Q: What is the target, and where does the antibody sit?

A: It is Kbp, a potassium binding protein from Pseudomonadota. The antibody Fv is modelled against a patch of loops and helices that mixes charged and aromatic side chains.

Q: Here is the target sequence: MGLLSFIKGVGEKVFGSSEAQAAPADQLKKEAEKHGLDVSGVDVKVDGDKVTVTGKALSQEEAEKIILAMGNTMGVSQIDNQLAVTKEAEASNFYTVKKGDTLWKIAEHEYGAAHGKDYNKIFEANKPMLSHPDKIYPGQVLRIPRSPAPKPPRPEATTGGGARRPVRGDDN

And here is the starting Fv: VH: QVQLVQSGAEVKKPGASVKVSCKAFGYTFTDHLMHWVRQAPGQGLEWVGWIDPEDGDTRYAQKFQGRVTMTRDTSISTAYMELSRLRSDDTAVYYCARDSFRDGAYALDYWGQGTMVTVSS VL: DIQMTQSPSSVSASVGDRVTIACQASQSIGNNVNWYQQRPGKAPQLLIYKASSLQSGVPSRFSGSGSGTDFTLTINSLQPEDFATYYCQQLVSRPKTFGGGTKLEIK

Backbone model:
Amino acid sequence: MGLLSFIKGVGEKVFGSSEAQAAPADQLKKEAEKHGLDVSGVDVKVDGDKVTVTGKALSQEEAEKIILAMGNTMGVSQIDNQLAVTKEAEASNFYTVKKGDTLWKIAEHEYGAAHGKDYNKIFEANKPMLSHPDKIYPGQVLRIPRSPAPKPPRPEATTGGGARRPVRGDDN
Amino acid sequence: QVQLVQSGAEVKKPGASVKVSCKAFGYTFTDHLMHWVRQAPGQGLEWVGWIDPEDGDTRYAQKFQGRVTMTRDTSISTAYMELSRLRSDDTAVYYCARDSFRDGAYALDYWGQGTMVTVSS
Amino acid sequence: DIQMTQSPSSVSASVGDRVTIACQASQSIGNNVNWYQQRPGKAPQLLIYKASSLQSGVPSRFSGSGSGTDFTLTINSLQPEDFATYYCQQLVSRPKTFGGGTKLEIK
Repeated sequence: MGLLSFIKGVGEKVFGSSEAQAAPADQLKKEAEKHGLDVSGVDVKVDGDKVTVTGKALSQEEAEKIILAMGNTMGVSQIDNQLAVTKEAEASNFYTVKKGDTLWKIAEHEYGAAHGKDYNKIFEANKPMLSHPDKIYPGQVLRIPRSPAPKPPRPEATTGGGARRPVRGDDN
Repeated sequence: QVQLVQSGAEVKKPGASVKVSCKAFGYTFTDHLMHWVRQAPGQGLEWVGWIDPEDGDTRYAQKFQGRVTMTRDTSISTAYMELSRLRSDDTAVYYCARDSFRDGAYALDYWGQGTMVTVSS
Repeated sequence: DIQMTQSPSSVSASVGDRVTIACQASQSIGNNVNWYQQRPGKAPQLLIYKASSLQSGVPSRFSGSGSGTDFTLTINSLQPEDFATYYCQQLVSRPKTFGGGTKLEIK
């Protein structure tokens, strides 16, 4: 839950969006669905460049990805995240990409100078909306996991979403 | 098999522009970034930038910003690099190279044959 | 910018020799180094990615090692087709940068 800010003139061009206003609610939901995110329990209200998202999400990670999939579209300046999460987990930090950034530099900034090598954890935390680690842009908002190293799993816990990357990967 | 086929050699005068093409075969063109790398005669490799053929997004090395434009035509699986306001130190072989992301890293796994661009007065 | 410094700039060797080429990054890049071979008049070809992983079809006489800032390409039992220029590269930061190259010549 909470307000998350976005750069209004930046982001994915979606039907009905412009630099001045967000796409209609149904188009924002379609954008999240295109990334494989479950929006069946999600309601979206759009007022100019401000979006309110209510309902339920399956997990904290899913909720955050839904918000970023909608918020990183042209014309959105703010999302009020009111999603209820069935399985609570620690929320991520959020980072707005600056001119000249790379995921390596962001990992150094957020995790410390020795942690540039952990940039792949930031990439994985933003899949599938982020299709390539070098394909970030100024004004894009990213999820930043709070720890560069995963915590040991509990007994019977599944490993996180370490599956292979989306179709835009190596096909050899 | 994966193959990148580039347009033929070009001779240009200073101040002109050149547009090099790179046609992709044997893979889904829109699934991989396409990089451009140049090599001046007797010199090493220099990265120019990349294009994402899926949506046309680009990133350019700072030294080429304002002079390079990368485009693509997905209907013919072809990437383009245009370099304007040519000068003699732009004389080089220009390569296109496919990006592949695997095992948490990416590399340029297939390269075109190169296009020689000669800039002379 | 991350600078990639290769040494030596050239080396002469005989068929059957072991050759080692060094590459140093100006700051730590983990194991994010790629190696390319360029034969005279040809495009570069990927040999090694992620410091030590062989690209498909690359002979096992090629190997890579290192992490952090110091990386090595080794060619065991040099063959005639190995006479080429070798480049290391980083892709983790823009601009993407290559080492200056190491030219391998046959005696």

How should I read the results?

A: All structures and changes in binding are predictions, not measurements. Each trial mutates the reference, the best design so far, and is compared with it. Numbering is sequential along each chain, with antibody residues marked VH or VL.

Q: What does VH Trp50 to Asp do?

A: The tryptophan lies against target Asp134 and Lys135, hydrogen bonding to the former. Predicted affinity is far lower with Asp, and no reliable pose emerges. Trading a broad ring for a negative charge beside Asp134 probably costs packing and adds repulsion.

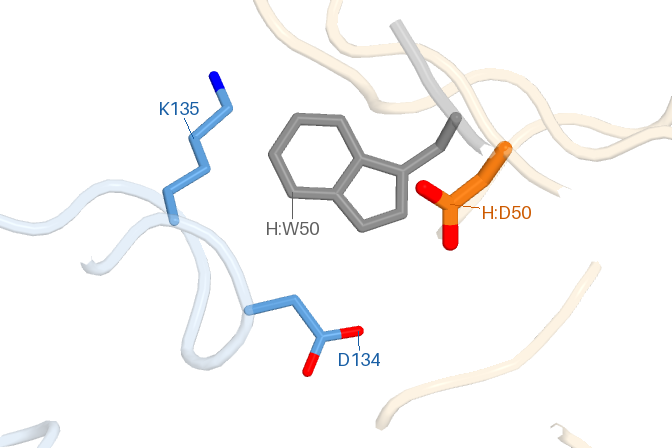
VH Trp50 to Asp, with the old side chain gray, the new one orange, and target Asp134 and Lys135 blue. The close-ups each come from a single predicted structure, whose polar contacts are dashed; some don't hold up in repeat predictions, and the text doesn't count them.

Q: And VH Leu33 to Pro?

A: Leucine rests against target His132. The mutant ranks far worse and cannot be placed confidently. Proline may remove that support or distort CDR-H1.

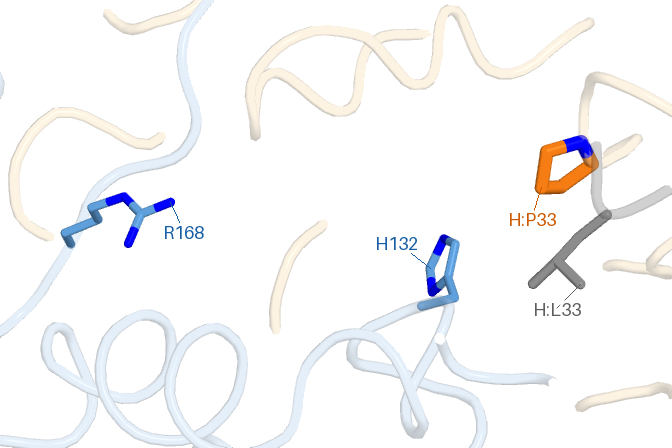
VH Leu33 to Pro, with target His132 and Arg168.

Q: What about VH Leu33 to Phe with VL Arg94 to Leu?

A: Leu33 touches target His132, while Arg94 meets target Asp134 through packing, a salt bridge and a hydrogen bond to its backbone. The pair is a predicted loss. Phe33 reaches both His132 and target Lys135, but Leu94 keeps only the packing. Hydrogen bonds to target Tyr119 disappear elsewhere, which may contribute.

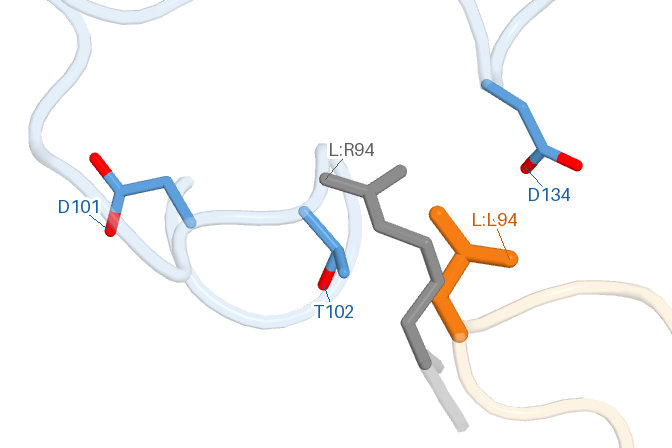
VL Arg94 to Leu, with target Asp101, Thr102 and Asp134.

Q: How does VH Leu33 to Thr fare with VL Lys96 to Asn?

A: The leucine contacts target His132, and the lysine forms a salt bridge with target Asp134. This is expected to be a far weaker binder, with no dependable pose. Shorter side chains may forfeit both interactions.

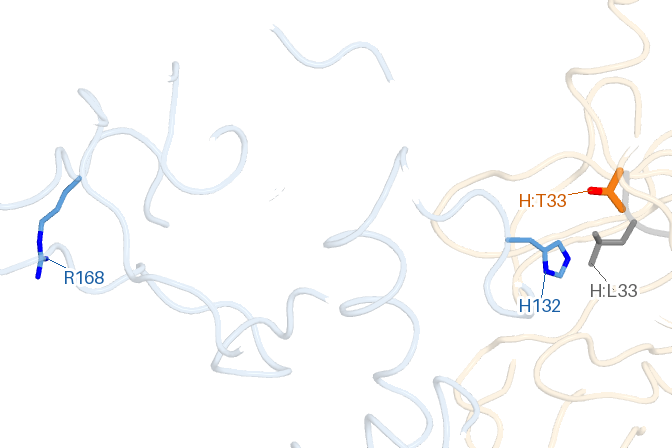
VH Leu33 to Thr, with target His132 and Arg168.

Q: And VH Leu33 to Tyr alone?

A: Replacing the leucine beside target His132 this way gives a large predicted loss, leaving the pose uncertain. Tyrosine may be too bulky or polar for the spot.

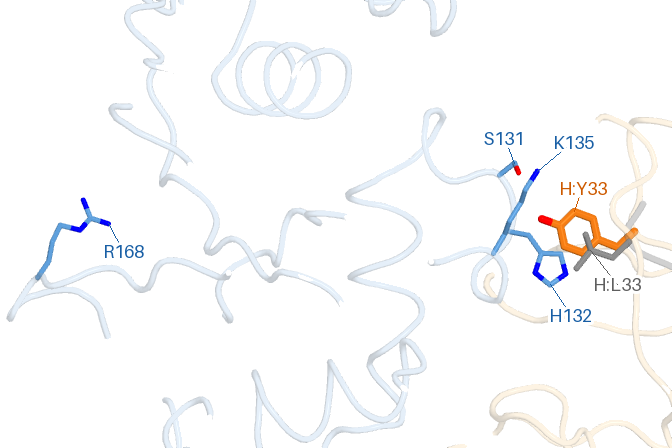
VH Leu33 to Tyr, with target Ser131, His132 and Lys135.

Q: What happens with VL Arg94 to Phe?

A: This arginine has the salt bridge and hydrogen bond to target Asp134. The mutant ranks better and becomes the reference. Phenylalanine simply lies against Asp134. Perhaps a rigid ring covers this surface well while VL Lys96 still balances the charge.

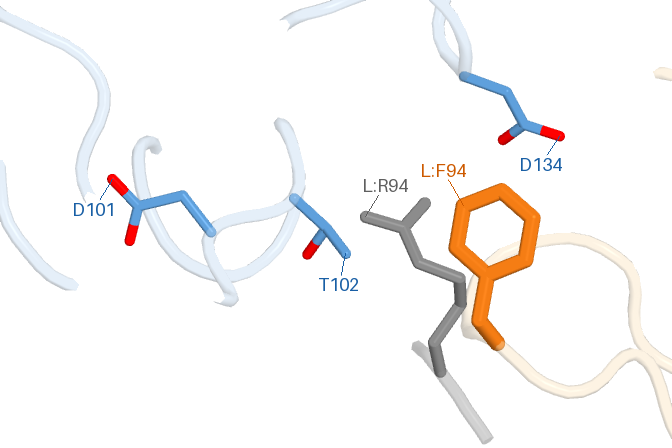
VL Arg94 to Phe, with target Asp101, Thr102 and Asp134.

Q: What about VH Phe101 to Tyr with VL Asn32 to Gln?

A: In this reference, Phe101 touches target Val167, and Asn32 hydrogen bonds to target Tyr119. Predicted affinity is about the same, so neither is kept. Tyr101 adds contact with target Asp170 and a backbone hydrogen bond to target Gly169, while Gln32 keeps its bond and adds packing. The extra contacts bring no evident benefit.

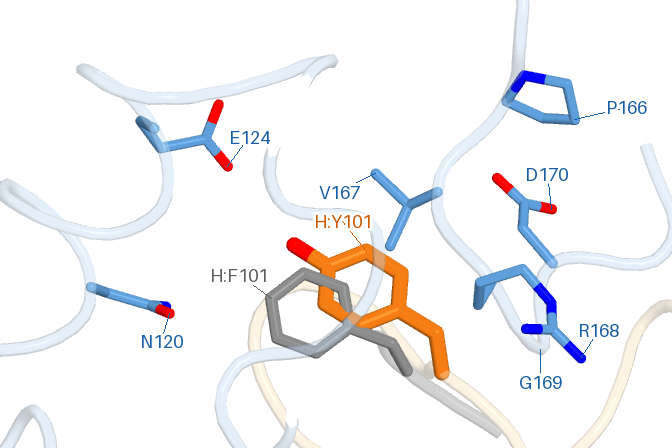
VH Phe101 to Tyr, with target Val167, Gly169 and Asp170.

Q: And VH Phe101 to Tyr with VH Tyr106 to Pro?

A: Phe101 again starts against target Val167, and Tyr106 against target His132 and Pro133. This is a predicted gain, and both mutations carry forward. In a shifted pose, Tyr101 meets target Phe123 and Pro133, while Pro106 only grazes target Tyr119 and His132. The smaller residue may let CDR-H3 settle differently, but proline is not tested alone.

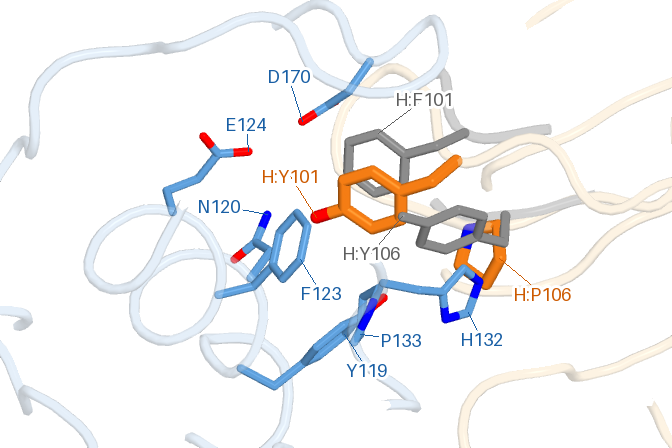
VH Phe101 to Tyr and Tyr106 to Pro, with target Tyr119, Phe123, His132 and Pro133.

Q: What comes of VH Leu33 to Tyr with VH Tyr101 to Gln?

A: Leu33 sits on target His132, and Tyr101 on target Phe123 and Pro133. The variant ranks far worse, without a convincing pose. Tyr33 is already unfavorable alone, so glutamine's share is unclear.

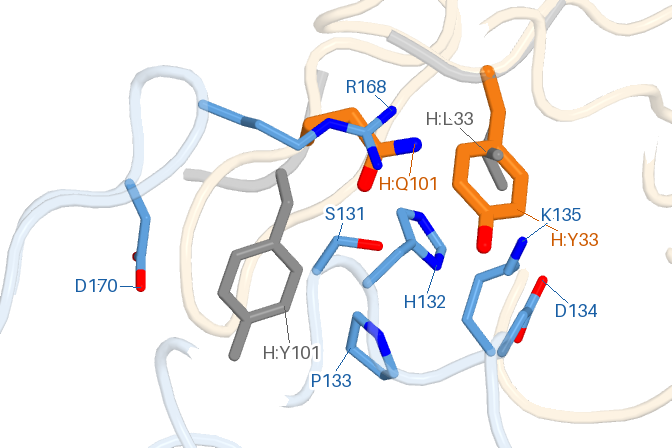
VH Leu33 to Tyr and Tyr101 to Gln, laid onto the earlier pose, with target His132 and Pro133.

Q: And VH Asp99 to Thr with VH Asp103 to Gly?

A: Asp99 touches and hydrogen bonds to target His132, whereas Asp103 has no lasting target contact. Predicted affinity is far lower, and the placement is unresolved. Losing the histidine bond is a plausible cause, though glycine could also loosen the loop.

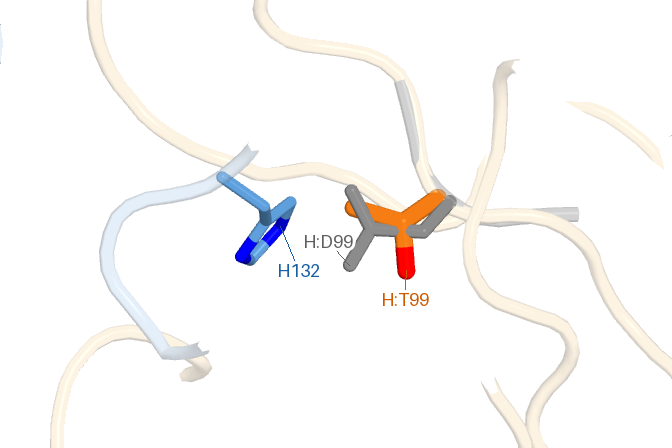
VH Asp99 to Thr, laid onto the earlier pose, with target His132.

Q: What does VH Asp103 to Tyr do by itself?

A: The aspartate has no regular partner on the target. The mutant is expected to be a weaker binder. The pose moves, and tyrosine finds no steady partner either, so contacts do not explain the result.

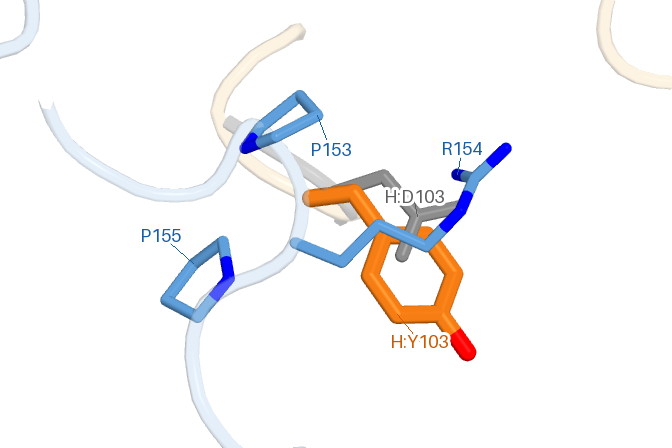
VH Asp103 to Tyr, with the old binder laid onto the new pose and target Pro153, Arg154 and Pro155.

Q: How about VH Asp52 to Tyr with VH Gly104 to Arg?

A: Asp52 forms a salt bridge with target Lys135, and Gly104 brushes target Tyr119 and Asn120. The predicted loss is large, with no trustworthy pose. Tyrosine cannot supply the charge, and arginine may crowd the loop.

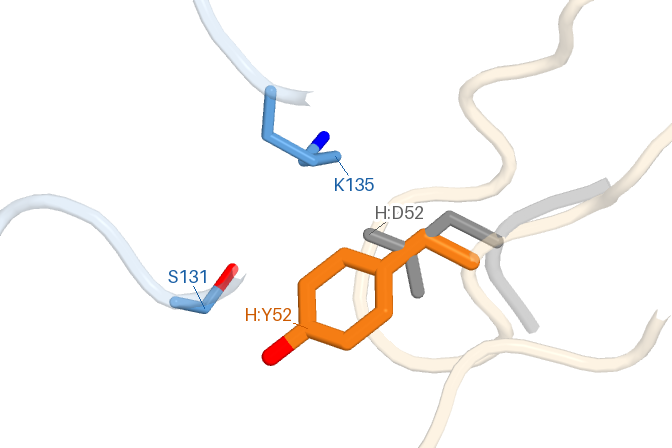
VH Asp52 to Tyr, with target Ser131 and Lys135.

Q: And VH Asp52 to Lys with VH Asp103 to Met?

A: Of these aspartates, only Asp52 has a steady target partner, Lys135. The pair ranks far worse and yields no clear pose. Charge reversal probably repels Lys135, though the methionine may also contribute.

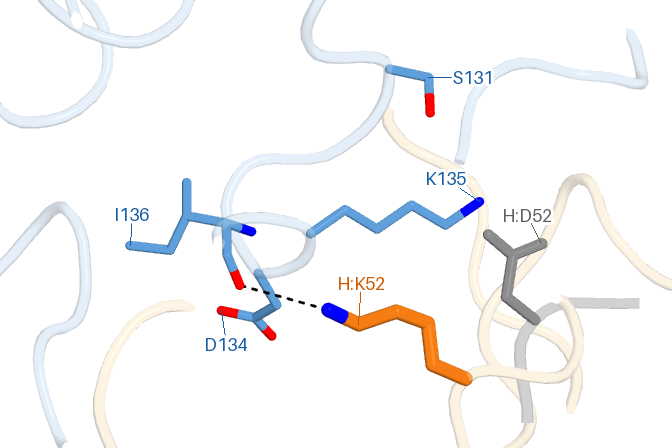
VH Asp52 to Lys, with target Asp134, Lys135 and Ile136.

Q: What about VH Pro106 to Leu with VL Asn31 to Asp?

A: Proline skims target Tyr119 and His132, and Asn31 makes no consistent contact. Predicted affinity is higher, so both join the reference. The pose shifts and Leu106 fits against target His132 and Pro133, while Asp31 remains unengaged. The VH Gly104 backbone gains a hydrogen bond to target Asn120, and VH Arg59 loses its bond to target Ile136. Fuller packing may explain the gain, but neither mutation is isolated.

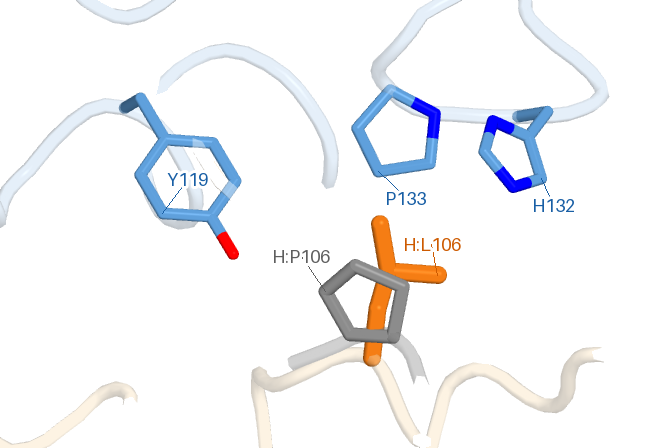
VH Pro106 to Leu, with target Tyr119, His132 and Pro133.

Q: And VL Ser93 to Asn?

A: Serine has no stable target contact. The ranking is essentially unchanged, and the reference stays. In an altered pose, asparagine hydrogen bonds to target Thr102 and touches target Trp104. The cost of shedding water may offset those contacts.

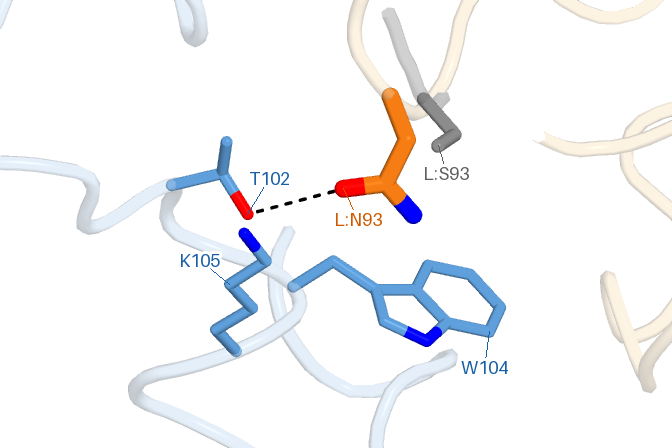
VL Ser93 to Asn, with target Thr102, Trp104 and Lys105.

Q: How does VH Leu33 to Ile fare with VH Asp99 to Ile?

A: Both original residues touch target His132, Asp99 with a hydrogen bond. The result is a large predicted loss. The antibody shifts, with Ile33 against target His132 and Lys135, and Ile99 scarcely reaching His132 or target Gly169. The histidine likely needs its polar partner, though either mutation could matter.

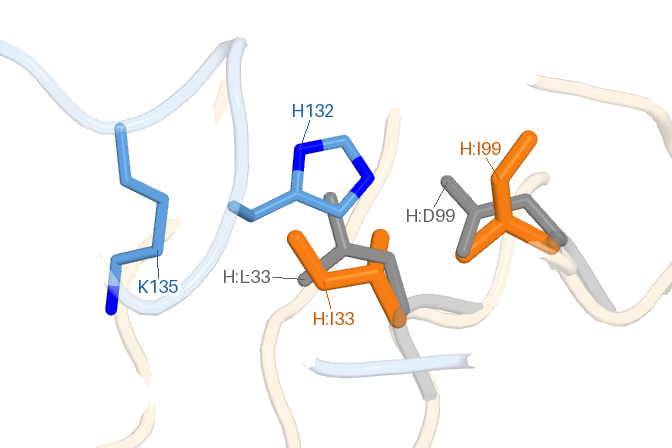
VH Leu33 to Ile and Asp99 to Ile, with the old binder laid onto the new pose and target His132 and Lys135.

Q: And VH Leu33 to Ile with VL Lys96 to Tyr?

A: Leu33 supports target His132, and Lys96 pairs with target Asp134. This ranks far worse. The pose changes, Ile33 again meets target His132 and Lys135, and VL Val92 leaves target Tyr119. Tyr96 hydrogen bonds to Asp134, perhaps a poor substitute for a salt bridge, but Ile33 may share the blame.

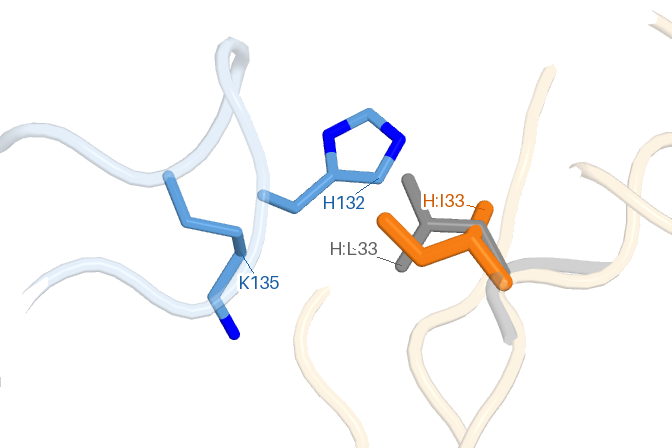
VH Leu33 to Ile, with the old binder laid onto the new pose and target His132 and Lys135.

Q: Which design ranks best overall?

A: It is this one: VH: QVQLVQSGAEVKKPGASVKVSCKAFGYTFTDHLMHWVRQAPGQGLEWVGWIDPEDGDTRYAQKFQGRVTMTRDTSISTAYMELSRLRSDDTAVYYCARDSYRDGALALDYWGQGTMVTVSS VL: DIQMTQSPSSVSASVGDRVTIACQASQSIGDNVNWYQQRPGKAPQLLIYKASSLQSGVPSRFSGSGSGTDFTLTINSLQPEDFATYYCQQLVSFPKTFGGGTKLEIK

It carries VH Phe101 to Tyr, VH Tyr106 to Leu, VL Asn31 to Asp and VL Arg94 to Phe. It is expected to be a far stronger binder than the start, and its interface is modelled confidently.

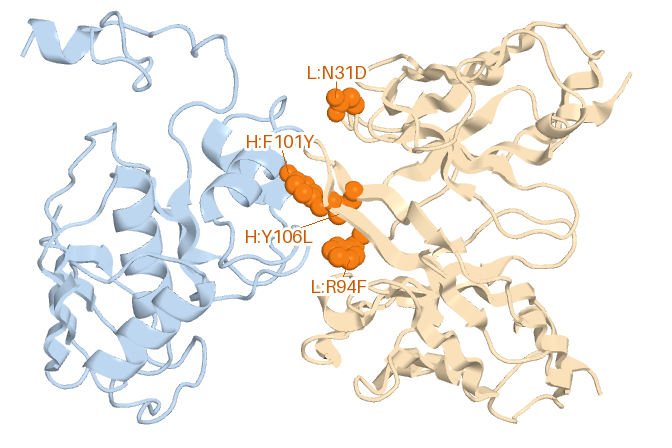
The final complex, with the target pale blue, the binder pale orange and side chains that differ from the start as orange spheres.

Q: What does this target want from a binder?

A: The predictions favor a close fit around the target loop from His132 to Lys135. His132 takes a hydrogen bond from VH Asp99 and nonpolar packing from VH Leu33 and Leu106. Asp134 pairs with positive VL Lys96, flanked by aromatic VH Trp50 and VL Phe94. Lys135 meets acidic VH Asp52, Asp55 and Asp57. Nearby, VH Tyr101 covers target Phe123 and Pro133 and hydrogen bonds to target Glu124, while VL Asn32 bonds to target Tyr119.

The predictions argue against an acid at VH 50. Every variant replacing VH Leu33, Asp52, Asp99 or Asp103, or VL Lys96, also ranks worse, although much of that evidence comes from paired mutations. They favor keeping this core and refining the aromatic and nonpolar packing around it.